Q: Which surface of the target, a bacterial addiction module toxin of the HicA family, does this antibody Fv cover?

Target: MSERLPALTPQKVIRALLRAGFFIHHVSGSHHILKHPDNPKARVTIAYHTRDLKRGTLSKIIEQSCMSIDEFLNLL

Starting Fv: VH: EVQLVQSGAEVKKPGASVKVSCKASGYNVTDHNVHWVRQAPGQGLEWIGGIYPAFDYTIYRRKFQGRVTMTADTSTSTVYMELSSLRSEDTAVYYCARLEPGTRFYWGQGTLVTVSS VL: DVQVTQSPSSLSASVGDRVTITCRSSQSIEYDKGTNLLSWYLHKPGKAPQLLIYEGSNRESGVPDRFSGSGSGTDFTLTISSLQPEDFATYYCMQTYDGVPTFGQGTKVEIK

Structure prediction before any mutation:
């Protein structure tokens, strides 16, 4: 399932979400909370660090964003 | 302690542009987000927009959309705000401010921009 | 858009007085229970604004303990328990709940 996901840092993921129209709602410690003005169910929490995200964490972020994997990949 | 140091006061005529710089020391500009806020004489604080250099992202208040551009230069740890088509009501002290977790702004010293004919 | 409204617009007080300033948002700005996306600033002419209180009630490091923030959701208060001569300033609340910072109109505190 996640074989289609490239290795991504939190920075690249946040950049993709911003391109999708998300905004940074709040930052608590290193955790960035992003929301989308047009979809209240889309609420993503990302721990900010310099390493690549583990594949399970990246999959969960995409699920939280309410986007398909293809939609997310097109924003990279 | 990260410090933000802004460029000096400017006097401009209506219709001109102004570019204010905000230099960060003690951190890489790509590690932090910078917002711009102004205060016109006798008025309160008014947000203009923000730049998120690590994310290649800018956001502007609607009233300034089309007249403001924010940029960052990572090699000098400096962000810029350029405001065009200046009017007399754009006379204000312009602040840059670093946004930190917990809804915390830490402010530069301010730059007075005077627009007069 | 989330708006915040301060009151009063100005007040006069003596050294030692207890001062309260209120900030009301047009909608709840509570992110999570106990985490309100509101901060308070002190601003003196010719100086940069100074952070006093963040997340509704947390005092910034180095800020005297006479400053406190309280409230949640839509109603917030900055309290100065015993006004000092250096507290003459204009005070602002700010919210960032929707990613767009907005400020209250300010409260000018004058020392008699």
């Amino acid at each position: 399932m996640s074989e289609r996901l490239p290795a991504l840092t939190p920075q690249k993921v946040i950049r993709a979400l911003l391109r999708a129209g998300f905004f940074i709602h709040h930052v608590s410690g290193s955790h960035h909370i992003l929301k989308h003005p047009d979809n209240p169910k889309a609420r993503v929490t990302i721990a900010y660090h310099t390493r690549d995200l583990k594949r399970g964490t990246l999959s969960k972020i995409i699920e939280q964003s309410c986007m398909s994997i293809d939609e997310f990949l097109n924003l990279l | 302690e990260v410090q933000l140091v802004q460029s000096g006061a400017e006097v401009k005529k209506p219709g001109a542009s102004v570019k204010v710089s905000c230099k960060a020391s003690g951190y890489n500009v790509t590690d932090h987000n910078v917002h711009w806020v102004r205060q016109a004489p006798g008025q309160g604080l008014e947000w203009i927009g923000g730049i998120y250099p690590a994310f290649d992202y800018t956001i502007y208040r609607r009233k300034f959309q089309g007249r403001v551009t924010m940029t960052a230069d990572t090699s000098t740890s400096t962000v810029y705000m350029e405001l065009s088509s200046l009017r007399s009501e754009d006379t204000a002290v312009y602040y840059c401010a670093r946004l930190e977790p917990g809804t915390r702004f830490y402010w530069g010293q301010g730059t007075l921009v005077t627009v007069s004919s | 858009d989330v708006q915040v409204t301060q009151s009063p617009s100005s007040l006069s007080a003596s050294v030692g007085d207890r001062v309260t300033i209120t900030c009301r948002s047009s909608q709840s700005i509570e992110y999570d229970k106990g985490t309100n996306l509101l901060s308070w600033y002190l601003h003196k002419p010719g100086k940069a604004p100074q952070l006093l209180i963040y997340e509704g009630s947390n005092r910034e490091s180095g800020v005297p303990d006479r400053f406190s923030g309280s409230g949640s959701g839509t109603d917030f208060t900055l309290t100065i328990s015993s006004l000092q001569p250096e507290d003459f300033a204009t005070y602002y609340c700010m919210q960032t709940y929707d990613g767009v910072p907005t400020f209250g109109q300010g409260t000018k505190v004058e020392i008699k």

A: It covers the target's strand residues I24 to V27, nearby I33, R43 and Y48, and a helix face bearing Q11, I14 and L18. HC and LC mark the antibody's heavy and light chains, each numbered sequentially. All structures and binding effects here are computed, not measured.

Q: Evaluate N to T at HC position 28: better binder, worse binder, or equivalent?

A: A better binder, by prediction, so this becomes the parent sequence. Neither residue at this CDR-H1 position keeps a contact with the target, but HC T103 gains a hydrogen bond to target H26. The benefit may therefore be indirect.

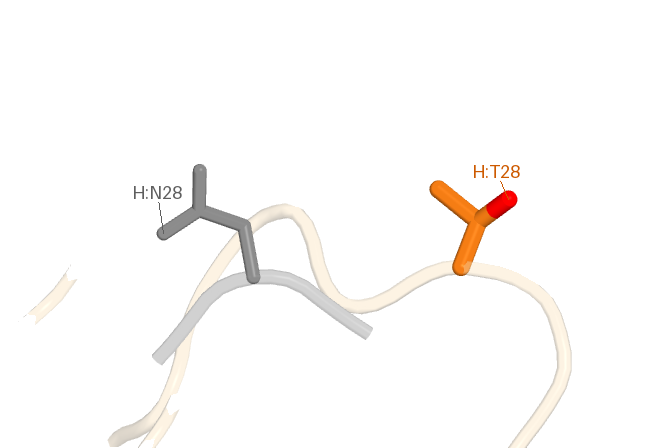
N to T at HC position 28, with the old binder overlaid on the new pose: old side chain gray, new orange, and no target residue (blue elsewhere) within range. These views use one predicted model apiece and draw its polar contacts as dashes; the text counts only contacts that most of the models share.

Q: Can the variant with N to D at HC position 33 and T to E at HC position 103 out-bind the parent sequence?

A: No, it is predicted to fall far short, with no reliable bound arrangement. In the parent sequence, HC N33 has no stable target contact, while HC T103 in CDR-H3 bonds to target H26. Neither mutation can be blamed separately.

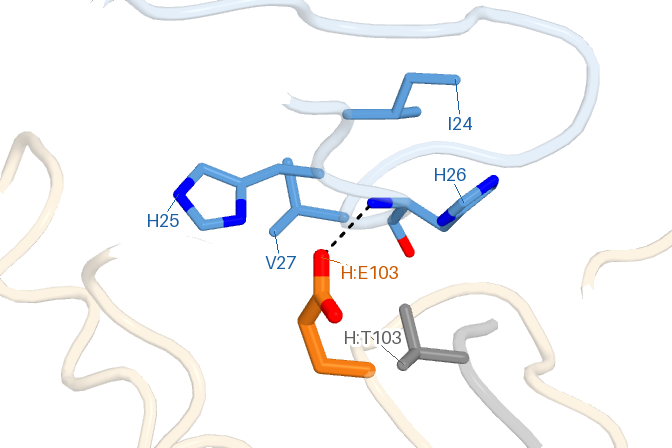
T to E at HC position 103, with target I24, H25, H26 and V27.

Q: What do H to D at HC position 32 and N to D at HC position 33 do to the strength of the complex?

A: They greatly weaken it in the model, leaving the antibody's placement uncertain. Neither original CDR-H1 residue holds the target, so contacts do not explain this. Both variants carrying HC D33 fare badly, which casts suspicion on that aspartate without isolating it.

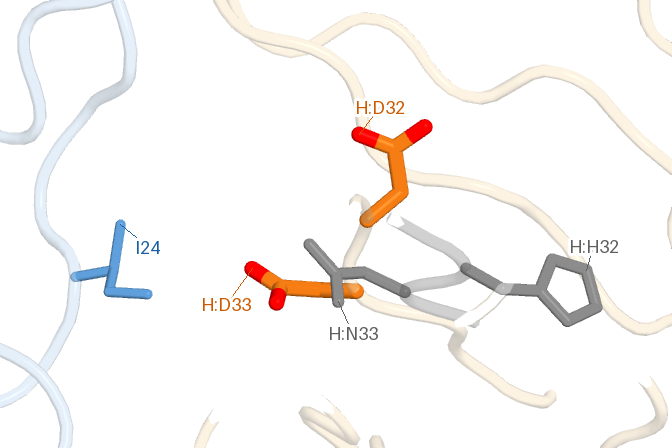
H to D at HC position 32 and N to D at 33, overlaid on the parent pose near target I24.

Q: Is F to E at HC position 55 better, worse, or equivalent?

A: Far worse in predicted binding, with no dependable pose. This CDR-H2 phenylalanine nestles against target Q11, I14, L18, I24 and Y48. Glutamate probably fits poorly because it swaps a broad ring for a charge on a largely hydrophobic patch.

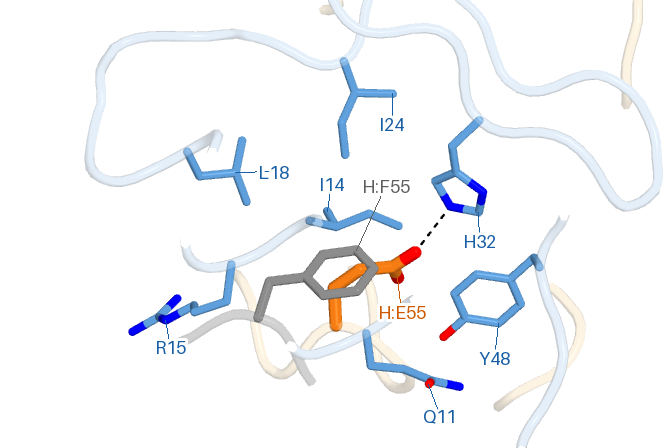
F to E at HC position 55, among target Q11, I14, L18, I24 and Y48.

Q: Can L to K at HC position 99 beat the parent sequence?

A: No, its computed binding falls far short, and no convincing complex emerges. This CDR-H3 leucine has no lasting target contact. Lysine may disturb the loop's support in this sequence context, though the contacts cannot confirm that.

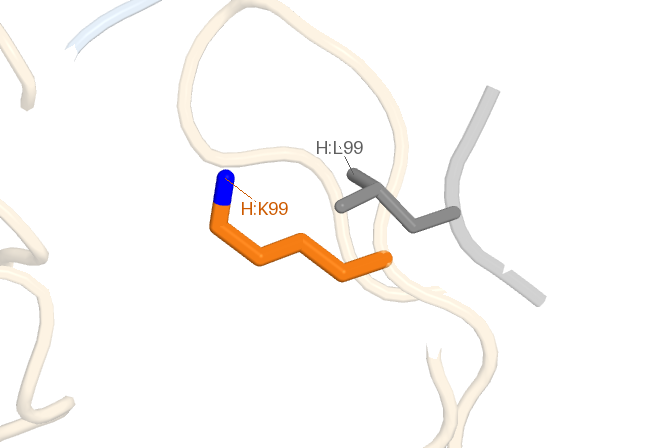
L to K at HC position 99, with no target residue close enough to show.

Q: How do Y to R at HC position 57 and P to Y at HC position 101 affect the complex?

A: They are predicted to weaken it severely, leaving its geometry unresolved. HC Y57 normally rests against target L18, and HC P101 against target V27. Putting a charge beside leucine or losing proline's rigidity in CDR-H3 could each be costly.

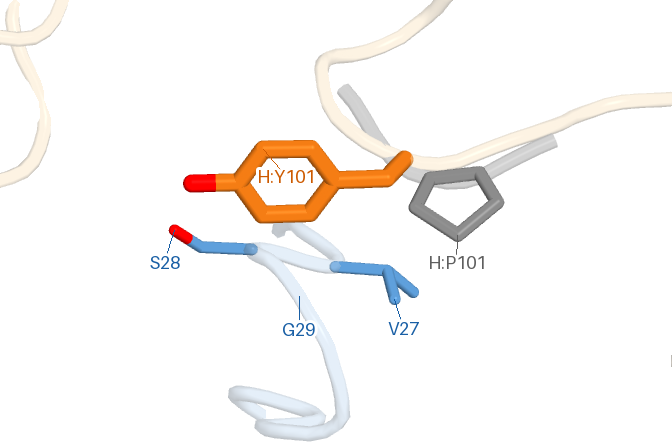
P to Y at HC position 101, overlaid on the parent pose beside target V27, S28 and G29.

Q: Evaluate D to Q at HC position 56 with Y to W at LC position 31: better, worse, or equivalent?

A: A much worse predicted binder, which cannot be placed with confidence. HC D56 forms a salt bridge with target R15 that neutral glutamine cannot keep. LC Y31 in CDR-L1 fits against target H25, H26, I33 and R43, where tryptophan may be too bulky. Either could account for the loss.

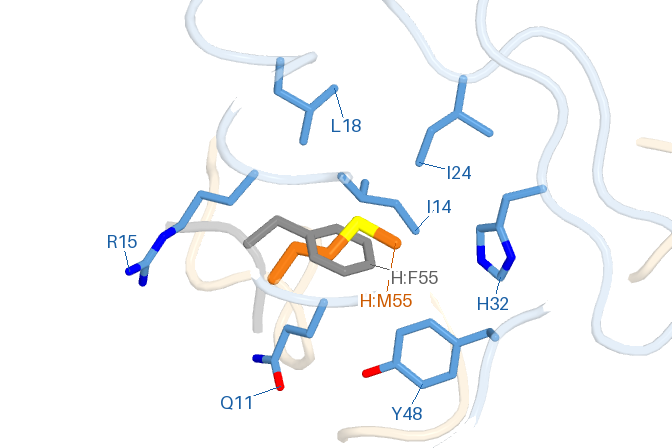
F to M at HC position 55, among target Q11, I14, L18, I24 and Y48.

Q: Can the variant just before that pair, F to M at HC position 55 with T to L at HC position 103, out-bind the same parent sequence?

A: No, it falls far short in the prediction, without a trustworthy pose. Methionine lacks the flat ring that covers the target's hydrophobic patch, and leucine's side chain cannot hydrogen-bond to target H26. Their separate costs are unknown.

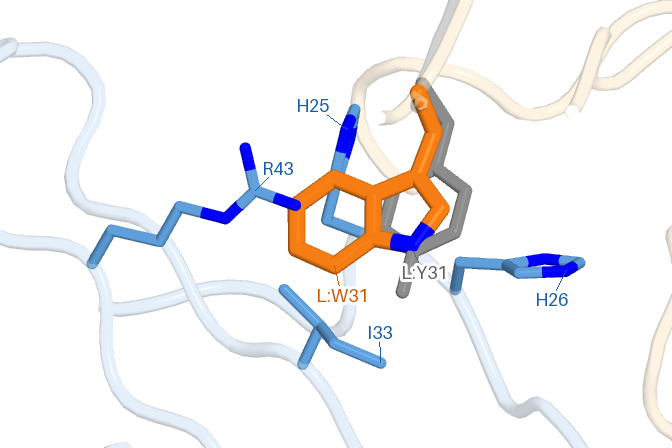
Y to W at LC position 31, overlaid on the parent pose beside target H25, H26, I33 and R43.

Q: What do Y to R at HC position 52 and D to P at HC position 56 do to the complex?

A: They sharply weaken modelled binding, and no clear arrangement remains. HC Y52 lies against target I24, a poor partner for a charge. Proline removes the acid that pairs with target R15 and may also distort CDR-H2.

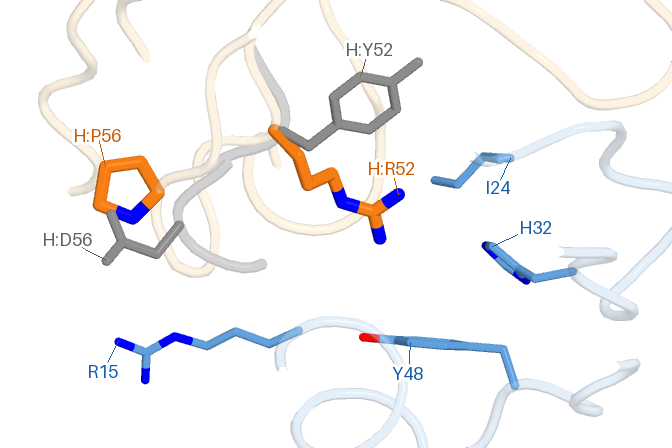
Y to R at HC position 52 and D to P at 56, overlaid on the parent pose with target R15, I24, H32 and Y48.

Q: Is T to E at HC position 103 with T to I at LC position 35 better, worse, or equivalent?

A: Better in predicted binding, and both mutations join the parent sequence. Where threonine bonds to target H26, HC E103 lies against that histidine and hydrogen-bonds to the target V27 backbone, plausibly through its longer reach. LC I35 grazes target H26, as threonine does, and also S28.

LC Y31 gains a hydrogen bond and LC D32 a salt bridge to target R43, while LC E55 switches its bond from target H26 to S28. Target H25 loses its packing with LC L37 and its backbone bond from LC Y97. Neither mutation earns sole credit, but HC E103 is evidently acceptable here.

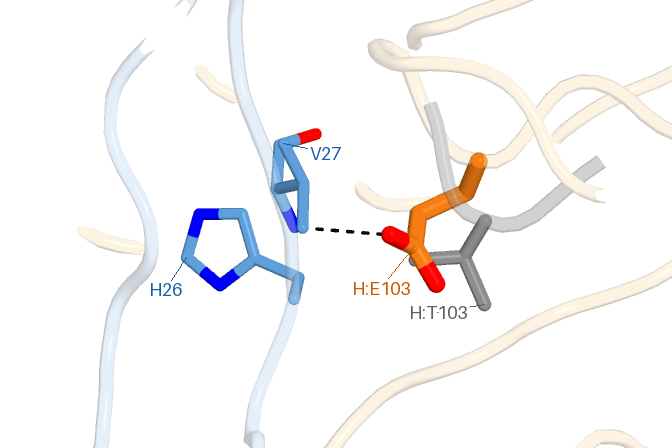
T to E at HC position 103, with target H26 and V27.

Q: Can L to K at HC position 99 with K to F at LC position 33 out-bind this new parent sequence?

A: No, it is expected to fall far short, and its position on the target is uncertain. Neither original residue touches the target consistently, so the contacts offer no explanation.

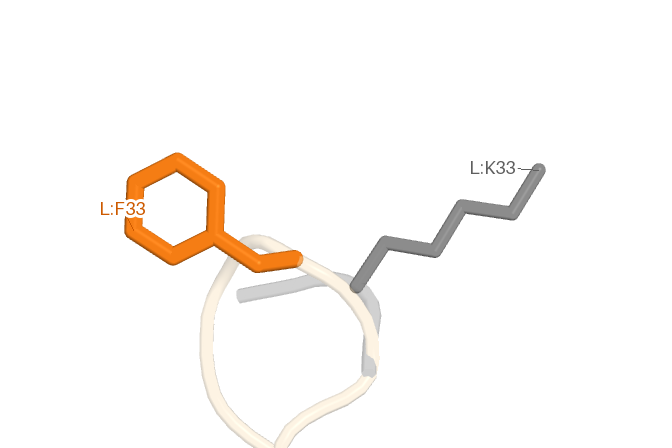
K to F at LC position 33, overlaid on the parent pose with no target residue in range.

Q: What happens to the complex with A to G at HC position 54 and Y to F at HC position 57?

A: It weakens greatly in the prediction and has no reliable structure. The HC A54 backbone bonds to target Q11 and R15, and glycine may loosen that turn. Phenylalanine keeps the ring that meets target L18 but drops the hydroxyl, which might also matter.

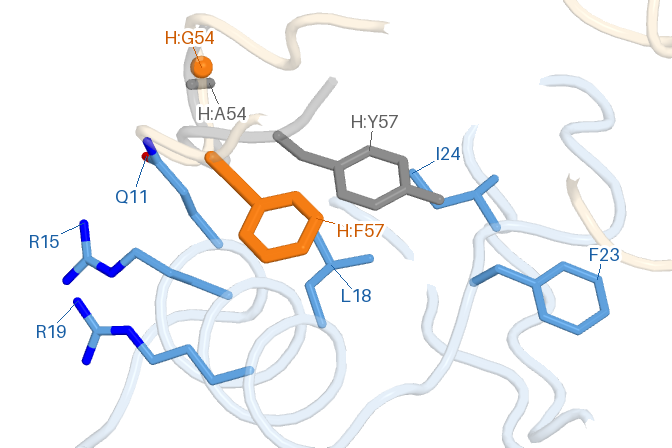
A to G at HC position 54 and Y to F at 57, near target Q11, R15, L18 and I24.

Q: Evaluate Y to S at LC position 97 with G to H at LC position 99: better, worse, or equivalent?

A: A far worse binder, as modelled. LC S97 trades tyrosine's packing against target H25 for a backbone hydrogen bond. LC H99 leans on target F23 but gives up glycine's backbone pairing with target H25, and LC D98 loses its hold on that histidine too. CDR-L3 seems to need its original shape around target H25.

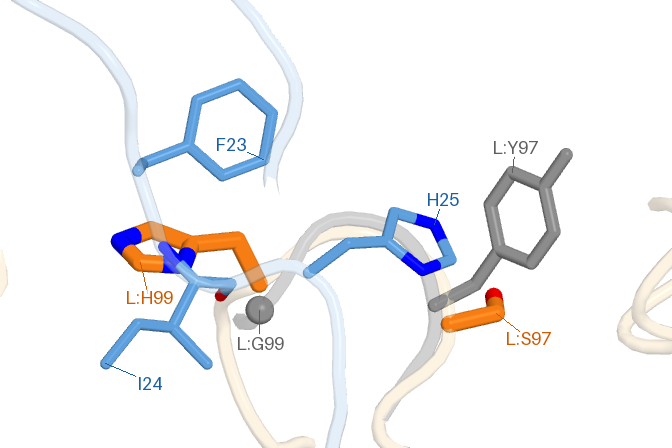
Y to S at LC position 97 and G to H at 99, with target F23, I24 and H25.

Q: Can Y to F at both HC positions 52 and 57 beat the parent sequence?

A: No, predicted binding falls far short, although the rings still meet target I24 and L18. Backbone bonds appear from HC F55 to target R15 and from LC Y97 to target H25. However, HC F55 loses contact with target H32, LC E55 its bond to target S28, and LC D98 its backbone bond to target H25. One or both hydroxyls may help seat the antibody indirectly.

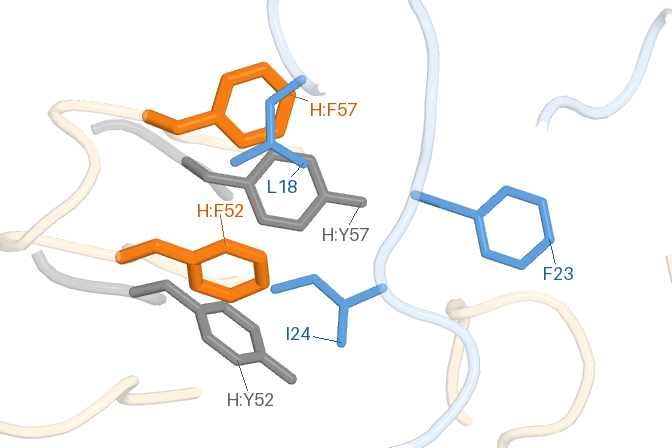
Y to F at HC positions 52 and 57, with target L18, F23 and I24.

Q: What do H to D at HC position 32 and L to K at HC position 99 do to the strength of the complex?

A: They strengthen it in the prediction, and both are kept. Neither position contacts the target steadily before or after, and LC D98 loses a salt bridge to target K35, so contacts do not explain the gain. Each mutation appears in much poorer variants without the other, suggesting that their opposite charges may compensate within the antibody.

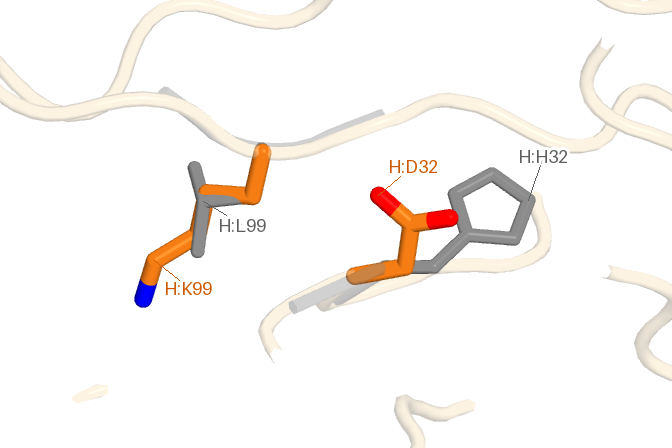
H to D at HC position 32 and L to K at 99, with no target residue near enough to draw.

Q: Which design is best overall?

A: That last variant, carrying HC T28, D32, K99 and E103 with LC I35. It is predicted to bind far better than the start, with a confidently modelled interface.

Final Fv: VH: EVQLVQSGAEVKKPGASVKVSCKASGYTVTDDNVHWVRQAPGQGLEWIGGIYPAFDYTIYRRKFQGRVTMTADTSTSTVYMELSSLRSEDTAVYYCARKEPGERFYWGQGTLVTVSS VL: DVQVTQSPSSLSASVGDRVTITCRSSQSIEYDKGINLLSWYLHKPGKAPQLLIYEGSNRESGVPDRFSGSGSGTDFTLTISSLQPEDFATYYCMQTYDGVPTFGQGTKVEIK

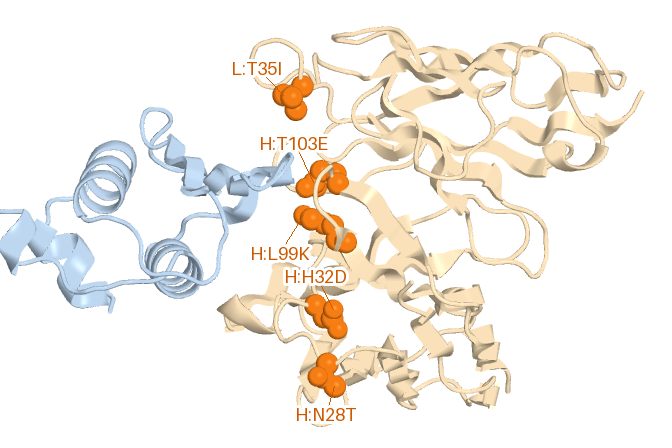
The final complex, with the target pale blue, the antibody pale orange and mutated side chains as orange spheres.

Q: What does this target want from a binder?

A: The predictions favor aromatics over the hydrophobic patch around target I14, L18 and I24: phenylalanine at HC 55, flanked by tyrosines at HC 52 and 57. Along the target strand, they favor backbone pairing from HC G102 to V27 and from LC G99 to H25, supported by HC P101, HC E103, LC Y97 and LC D98. Target R43 suits a tyrosine at LC 31 and an acid at LC 32.

They argue against charging the CDR-H2 aromatic positions, removing both tyrosine hydroxyls there, or reshaping CDR-L3, although most of that evidence comes from paired mutations. Away from the interface, HC D32 and HC K99 are favored together, and no variant supports either without the other.